The target is a tail fiber assembly protein from Escherichia.

Target sequence: MMKYLYVNNLAYPYELQSLYVEKGEWPEEKGVDIDEVIFREYFYDTPPEGKYRCVGEDGLPAWADIPPPTREEQIASAETKKQQLINQANEYINSKQWPGKAAIGRL

Starting binder sequence: MSREEEENREALRRRLVEMAEAEIRFARRNRYDPEQYRRLFAQLYIPLVGLGFMDEEEFREFVRRAA

The predicted pose of the binder on its target:
């Protein structure tokens, strides 16, 4: 049974599709359907050593070798990468508009 | 809510949280660009906040802790 839409290297459960659609965040891209076995391997289980998940040529998830760090990456601190991720999450949260959010977020 | 419904809801919450933590770590390691982060956080925020497992501030703190 196909349980997830896989697109943009993310998996969207069909079980929650109506919620994503209601909030305007169900992906518009074509993607491919994956079952629970593929989902568990690529999104739940520990990746194989030295590997990371990528979008394969067939649109399905695949394992690729982790590239060595660039010189710039070797210099950048883990704190900088963490802060950038946090900033991007805050940017998404601040941009989100839905009926309940405006009423709650006025504080 | 029945005991069974409460247990199923908590199991869902735990699963979504575990998956979100793994995906946040993955994104940091893979140097997501801004559009990739937007898609990631949309995918994570909708079920966790939309189903009532977290409010907006709890989600901010969750990401901060998982990052």
């Amino acid at each position: 049974m196909m349980k997830y839409l896989y697109v943009n290297n993310l998996a969207y459960p069909y079980e929650l599709q109506s919620l994503y659609v209601e909030k305007g965040e169900w992906p518009e891209e074509k993607g491919v359907d994956i079952d629970e076995v593929i989902f568990r391997e690529y999104f739940y289980d520990t990746p194989p050593e030295g590997k990371y998940r990528c979008v394969g040529e067939d649109g399905l998830p695949a394992w690729a070798d982790i590239p060595p760090p660039t010189r710039e990456e070797q210099i950048a601190s883990a704190e900088t990468k963490k802060q950038q991720l946090i900033n991007q999450a805050n940017e998404y949260i601040n941009s989100k508009q839905w009926p309940g959010k405006a009423a709650i977020g006025r504080l | 809510m029945s005991r069974e419904e409460e247990e199923n809801r908590e199991a869902l919450r735990r699963r979504l949280v575990e998956m979100a933590e793994a995906e946040i770590r993955f994104a940091r390691r893979n140097r997501y660009d801004p559009e990739q982060y937007r898609r990631l956080f949309a995918q994570l925020y909708i079920p966790l906040v939309g189903l009532g497992f977290m409010d907006e501030e709890e989600f901010r703190e969750f990401v901060r802790r998982a990052a």

The structures here are computed rather than measured, so every effect on binding is a prediction.

## Variant 1: Y37T, G50Y, L51K, R60V

These swaps likely make the binder much looser than the incumbent, the best design so far, which for now is the starting sequence. In the binder's second helix, Y37 rests against target L85 and Q88, L51 meets target L19, and G50 grazes L19 and W98. In its third helix, R60 hydrogen-bonds to target N90 and N94. The variant has no reliable modeled pose, so its contacts are unknown and no single swap can be blamed.

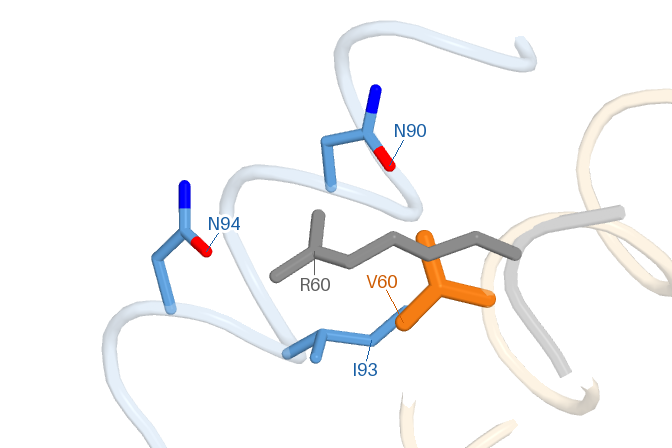
R60V on the earlier design's pose, near target N90, I93 and N94, with the old side chain gray, the new one orange and target residues blue. Dashes in these pictures mark polar contacts in a single prediction; the text follows the consensus of the predictions, so the two can differ.

## Variant 2: N30Q, R60D

In the N30Q, R60D mutant, predicted target binding is greatly diminished. Binder Q30, in the first helix, keeps the asparagine's contact with target Y52. The short, acidic D60 gives up the arginine's hydrogen bonds and lies against target W98 instead. The binder also shifts, and its R31 loses a salt bridge to target E73. The damage may come from this wider rearrangement, and the swaps are dropped.

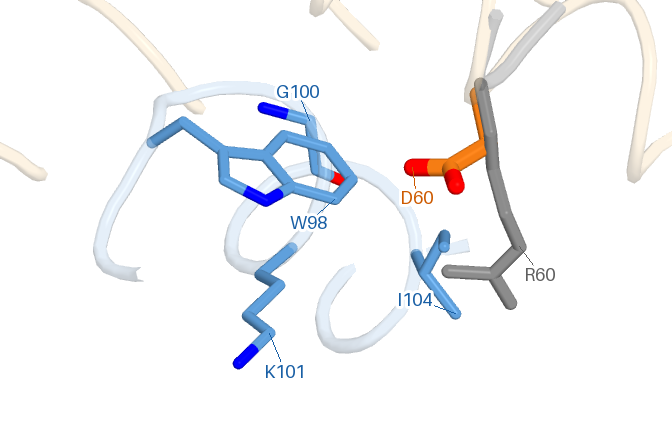
R60D, with the old binder laid onto the new pose, near target W98, G100, K101 and I104.

## Variant 3: Q43F

With Q43F, the binder appears to bind more tightly in the model. The glutamine, in the second helix, packs against target Y12 and Y20 and hydrogen-bonds to the backbone of A11. Phenylalanine forfeits that bond but adds packing on target L10 and A11, while the binder's backbone bond to Y20 survives. Covering this aliphatic and aromatic patch seems to be worth more than the polar contact. This variant becomes the incumbent.

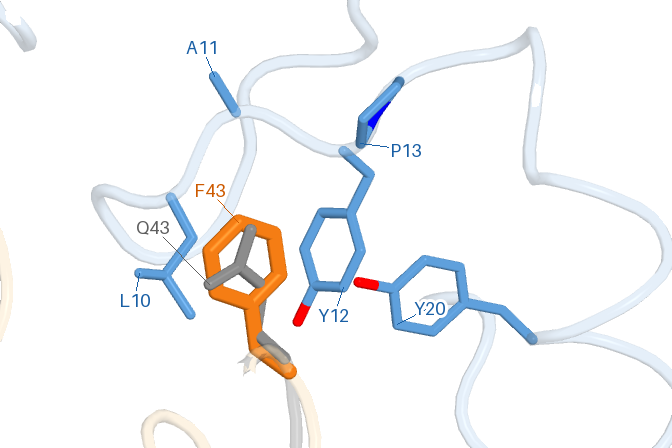
Q43F among target L10, A11, Y12, P13 and Y20.

## Variant 4: L16M

With L16M, the binder may well bind the target just as before, according to the prediction. The first-helix leucine only brushes the target's own L16, and methionine reaches it more fully. Trading one nonpolar side chain for another apparently gains too little to matter, and the incumbent stays.

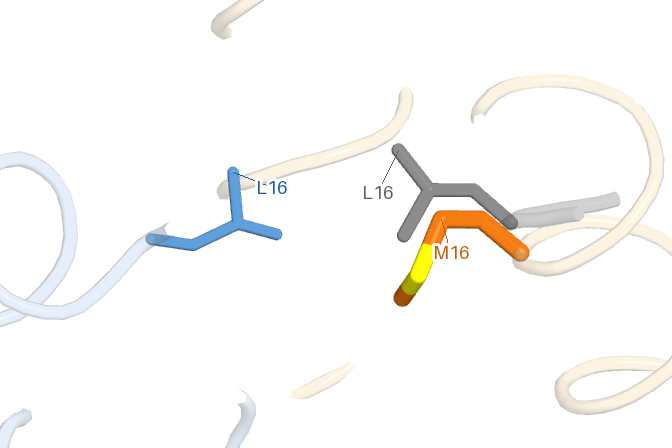
L16M beside the target's L16.

## Variant 5: M19Q, R29L, N30M, A42K

This set of swaps gives a better predicted binder. In the second helix, A42 touches target E25 and Y92, whereas lysine forms a salt bridge with E25, although binder R38 loses its own bridge to that residue. In the first helix, M30 settles against target Y52, which the incumbent's asparagine hardly reaches. Binder Q19 keeps the contact with target F39, and position 29 makes no lasting contact either way.

The new charge pair and the fuller packing are both plausible sources of the gain, but neither is tested alone. All four swaps pass into the new incumbent.

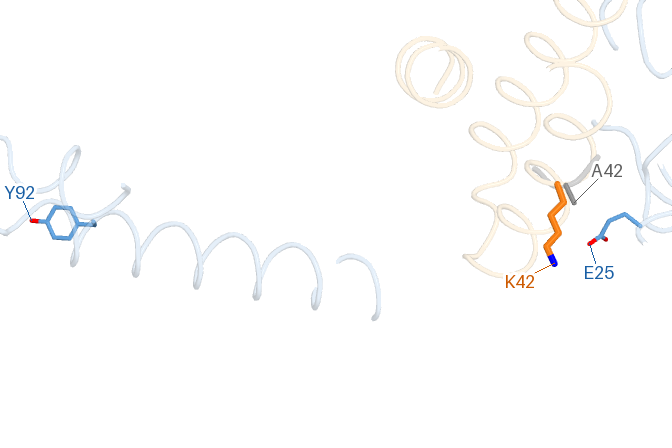
A42K next to target E25 and Y92.

## Variant 6: R39Q, G50K

Compared with the incumbent, R39Q with G50K is predicted to reduce affinity sharply. Binder R39 lies along target N8 and L10, but the shorter glutamine holds on to neither. K50 places a long, charged side chain where there was none, yet only skims target K23 and E25. The binder shifts, and added packing by its F41 and Y45 evidently does not compensate. Neither swap is kept.

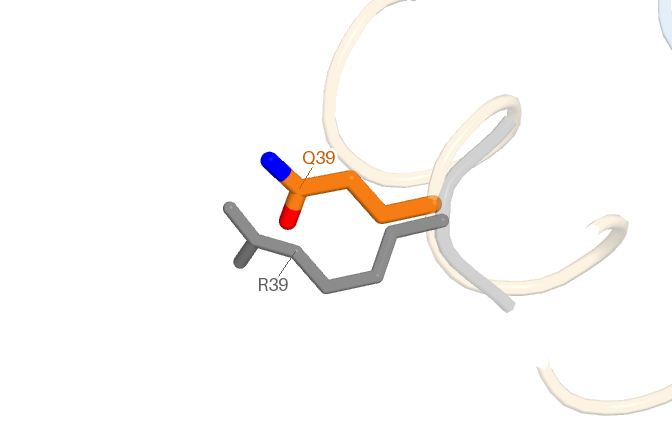
R39Q, with the old binder laid onto the new pose and no target residue close enough to draw.

## Variant 7: I46D, P47W

I46D with P47W likely makes the binder far looser than the incumbent. Binder I46 nestles among target L19, Y20, K23 and E25, and its neighbor P47 rests on Y20. The variant yields no trustworthy pose. Aspartate would put a charge against nonpolar surface and near acidic E25, while tryptophan may not fit the proline's space. Either could spoil the site, and the incumbent stands.

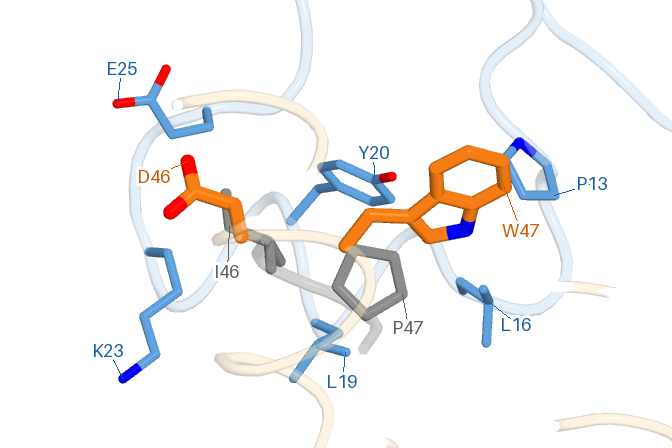
I46D and P47W on the earlier design's pose, near target P13, L16, L19, Y20, K23 and E25.

## Variant 8: E23K, F26E, K42S, F43V

In this mutant, computed target binding is greatly diminished. Binder E23 forms a salt bridge with target R53, which lysine cannot do. Binder E26 takes over that pairing, but at the cost of the phenylalanine's packing on target Y52. Binder S42 loses the bridge to target E25, and the smaller V43 loses both the contact with target A11 and the backbone bond to Y20. With a shifted pose as well, the causes cannot be separated, and nothing is carried forward.

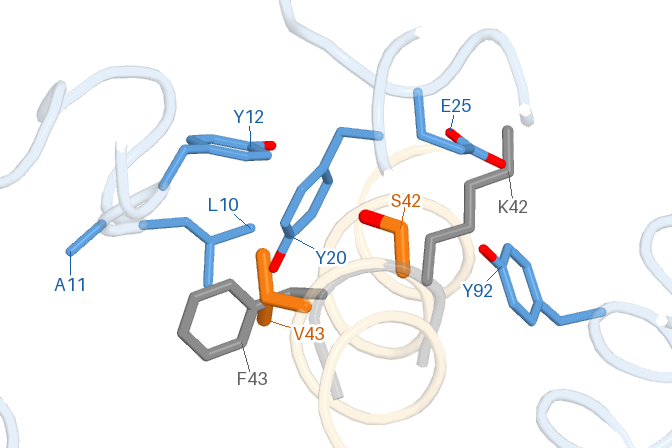
F43V and K42S, with the old binder laid onto the new pose, near target L10, A11, Y12, Y20, E25 and Y92.

## Variant 9: R15L, E18F, E23D, L51Q

With these swaps, the modeled binder appears to bind much less tightly. Binder L15 trades a salt bridge with target E15 for packing on Y44, a residue that binder F18 only grazes, as the glutamate did. Binder D23 retains the bridge to target R53, while Q51 sets a polar amide against target L16 and L19. The lost charge pair, the polar group on leucines and an accompanying shift in pose may all contribute. The incumbent remains.

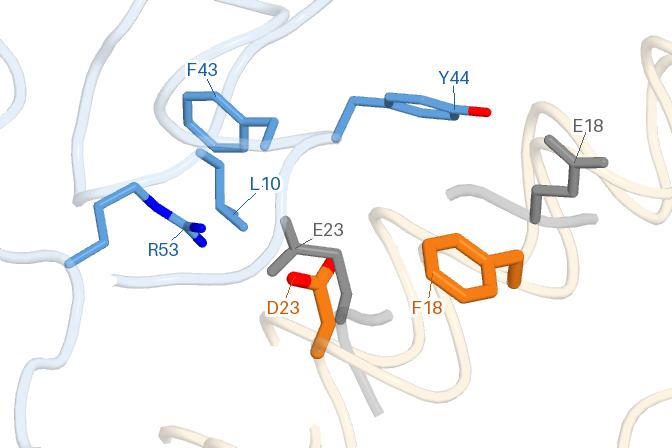
E23D and E18F near target L10, F43, Y44 and R53.

## Variant 10: N8R, E23Q, M30N, F43K

With this combination, the binder may well bind far less avidly, the model suggests. Binder position 8 stays clear of the target, Q23 loses the bridge to target R53, and N30 still touches target Y52. Binder K43 keeps the phenylalanine's partners and adds a hydrogen bond to the backbone of target A11, but it brings a charge into a largely nonpolar patch, which may be costly. The pose moves, binder R39 leaves target N8 and L10, and the variant is set aside.

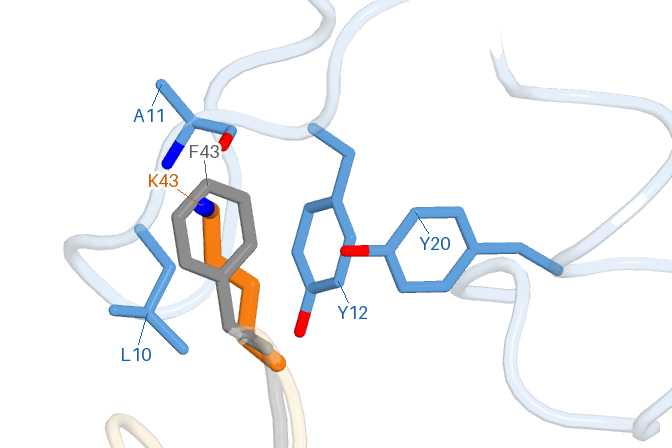
F43K, with the old binder laid onto the new pose, near target L10, A11, Y12 and Y20.

## Variant 11: R60D

R60D alone brings no appreciable change in predicted binding. In this incumbent, binder R60 has no persistent target contact, and aspartate makes none either, though the pose shifts. The same swap was part of the heavy loss in variant 2, but there it came with N30Q and removed hydrogen bonds. Its cost may therefore depend on how the third helix sits. Arginine is retained.

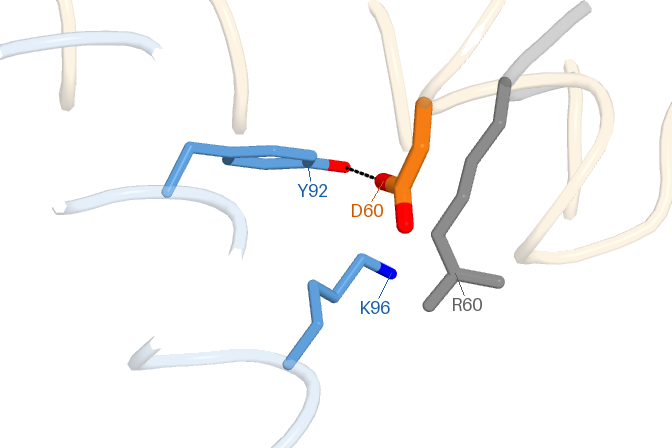
R60D near target Y92 and K96.

## Variant 12: F26N

Compared with the incumbent, F26N is predicted to preserve affinity. The first-helix phenylalanine packs on target Y52, whereas asparagine lies against R53 and hydrogen-bonds to its backbone. Binder L29 steps in to touch Y52, and binder R31 engages target P67. These contacts seem to offset the missing ring without improving on it, so F26 stays.

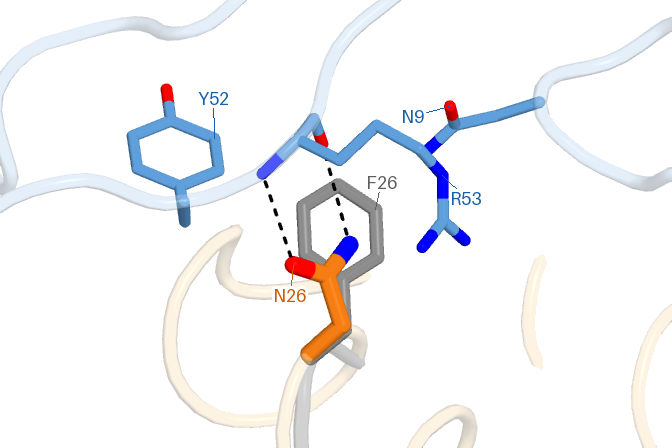
F26N, with the old binder laid onto the new pose, near target N9, Y52 and R53.

## Variant 13: E23Q

E23Q likely makes the binder looser than the incumbent. Glutamine has nearly the shape of glutamate but no charge, so the salt bridge to target R53 gives way to faint contact with L10 and R53. This isolated swap suggests that the bridge is useful and that losing it without a replacement has a price. The incumbent is unchanged.

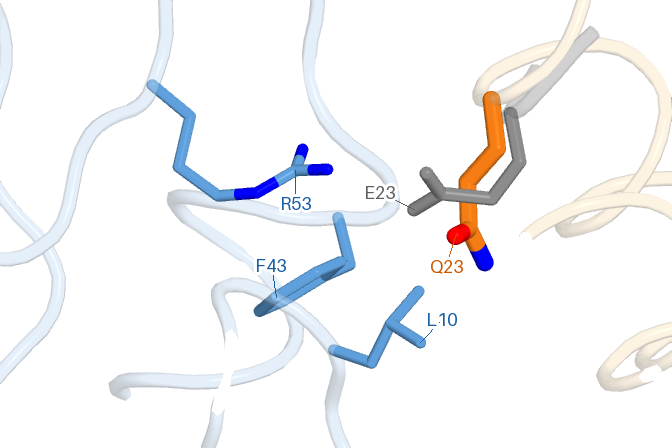
E23Q near target L10, F43 and R53.

## Variant 14: R15E, M30W

In the R15E, M30W mutant, predicted target binding is diminished. Reversing the charge at binder position 15 ends the salt bridge with target E15 and leaves no stable contact. Binder W30 keeps target Y52 and also reaches I66. The lost bridge is a plausible cause, though the bulky ring may carry a cost of its own. Both swaps are discarded.

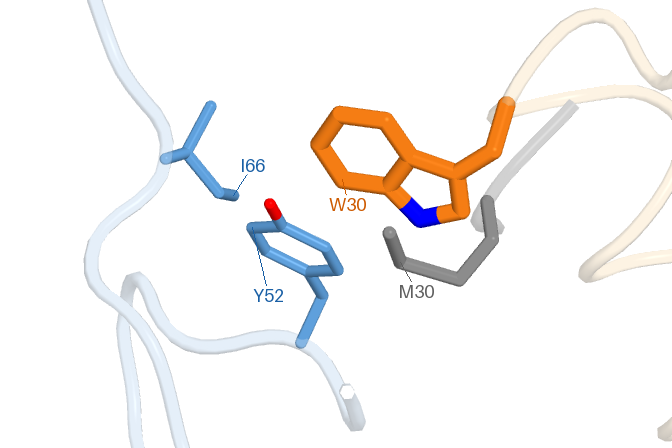
M30W beside target Y52 and I66.

## Variant 15: R39L, F43T

With R39L and F43T, the binder appears to bind much less tightly in the model. Binder L39 still touches target N8 and L10. Binder T43 keeps target Y12 and the backbone bond to Y20, but no longer packs on L10, A11 or Y20. The contacts point to threonine being too small for this patch, although the loss of the arginine's charge could also matter. The incumbent holds.

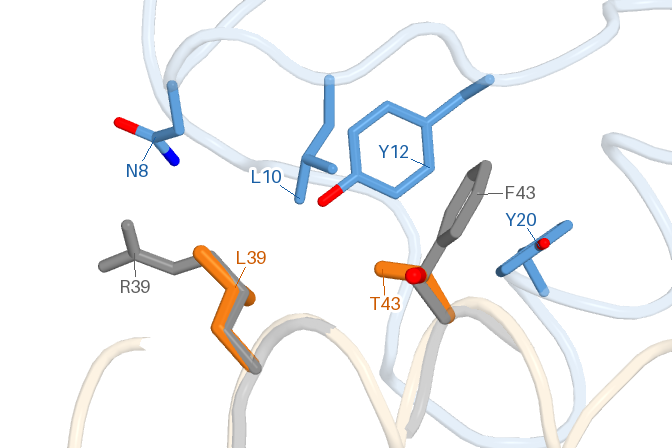
F43T and R39L, with the old binder laid onto the new pose, near target N8, L10, Y12 and Y20.

## Variant 16: E23Y, F43M

With E23Y and F43M, the binder may well bind more avidly, by the model's estimate. Binder Y23 abandons the bridge to target R53, but unlike the glutamine of variant 13 it finds a substantial replacement, packing on target L10 and F43 and hydrogen-bonding to the backbone of A11. Binder M43 releases A11 while keeping target L10, Y12 and Y20, so the new side chains may complement each other.

As the pose shifts, binder Q19 gains a hydrogen bond to target Y4, A22 meets target Y44, and F26 moves from target Y52 to D45. The credit belongs to the pair, and both swaps are kept.

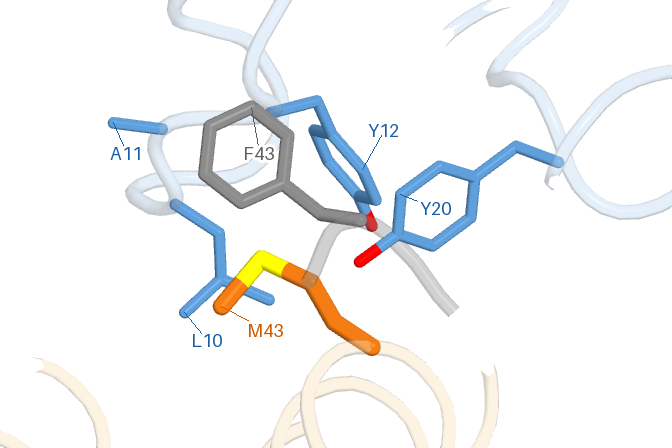
F43M among target L10, A11, Y12 and Y20.

## The resulting binder

Variant 16 is the best design overall, with a confidently modeled interface and far better predicted binding than the start. It carries M19Q, E23Y, R29L, N30M, A42K and Q43M.

Final binder sequence: MSREEEENREALRRRLVEQAEAYIRFARLMRYDPEQYRRLFKMLYIPLVGLGFMDEEEFREFVRRAA

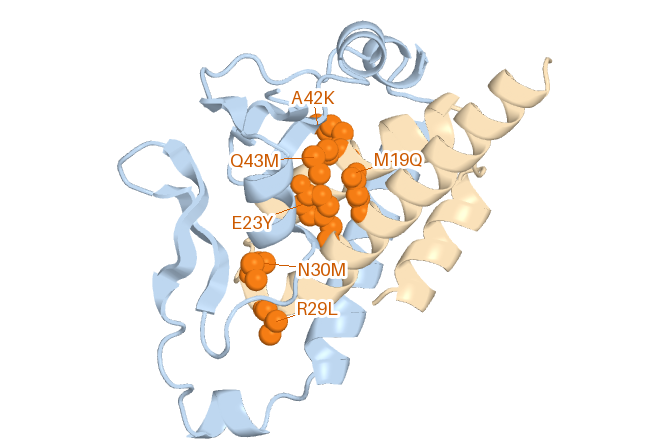
The whole final complex, with the target pale blue, the binder pale orange and side chains that differ from the start as orange spheres.

## What the target asks of a binder

The predictions favor a large nonpolar side chain at binder position 43, against target L10, Y12 and Y20: phenylalanine, or methionine paired with Y23. Position 23 does best with a definite partner, either as glutamate bridging to target R53 or as tyrosine reaching L10 and the A11 backbone.

The best design also pairs binder R15 and K42 with target E15 and E25, and lays M30 on target P47, Y52, R53 and W63. Binder I46, P47 and L51 cover the surface around target L19 and Y20, while Y37, F41, Y45, F59 and V63 line the target helix from L85 to K96. These choices are supported by modeled contacts, without individual tests. Binder positions 16, 26 and 60 each tolerate the one swap tried there alone.

The predictions argue against removing a salt bridge with nothing in its place. Less certainly, because those swaps come in groups, they disfavor small or charged residues at binder position 43, charged or polar ones at 46 and 51, bulk at 47 and 50, and replacing R39.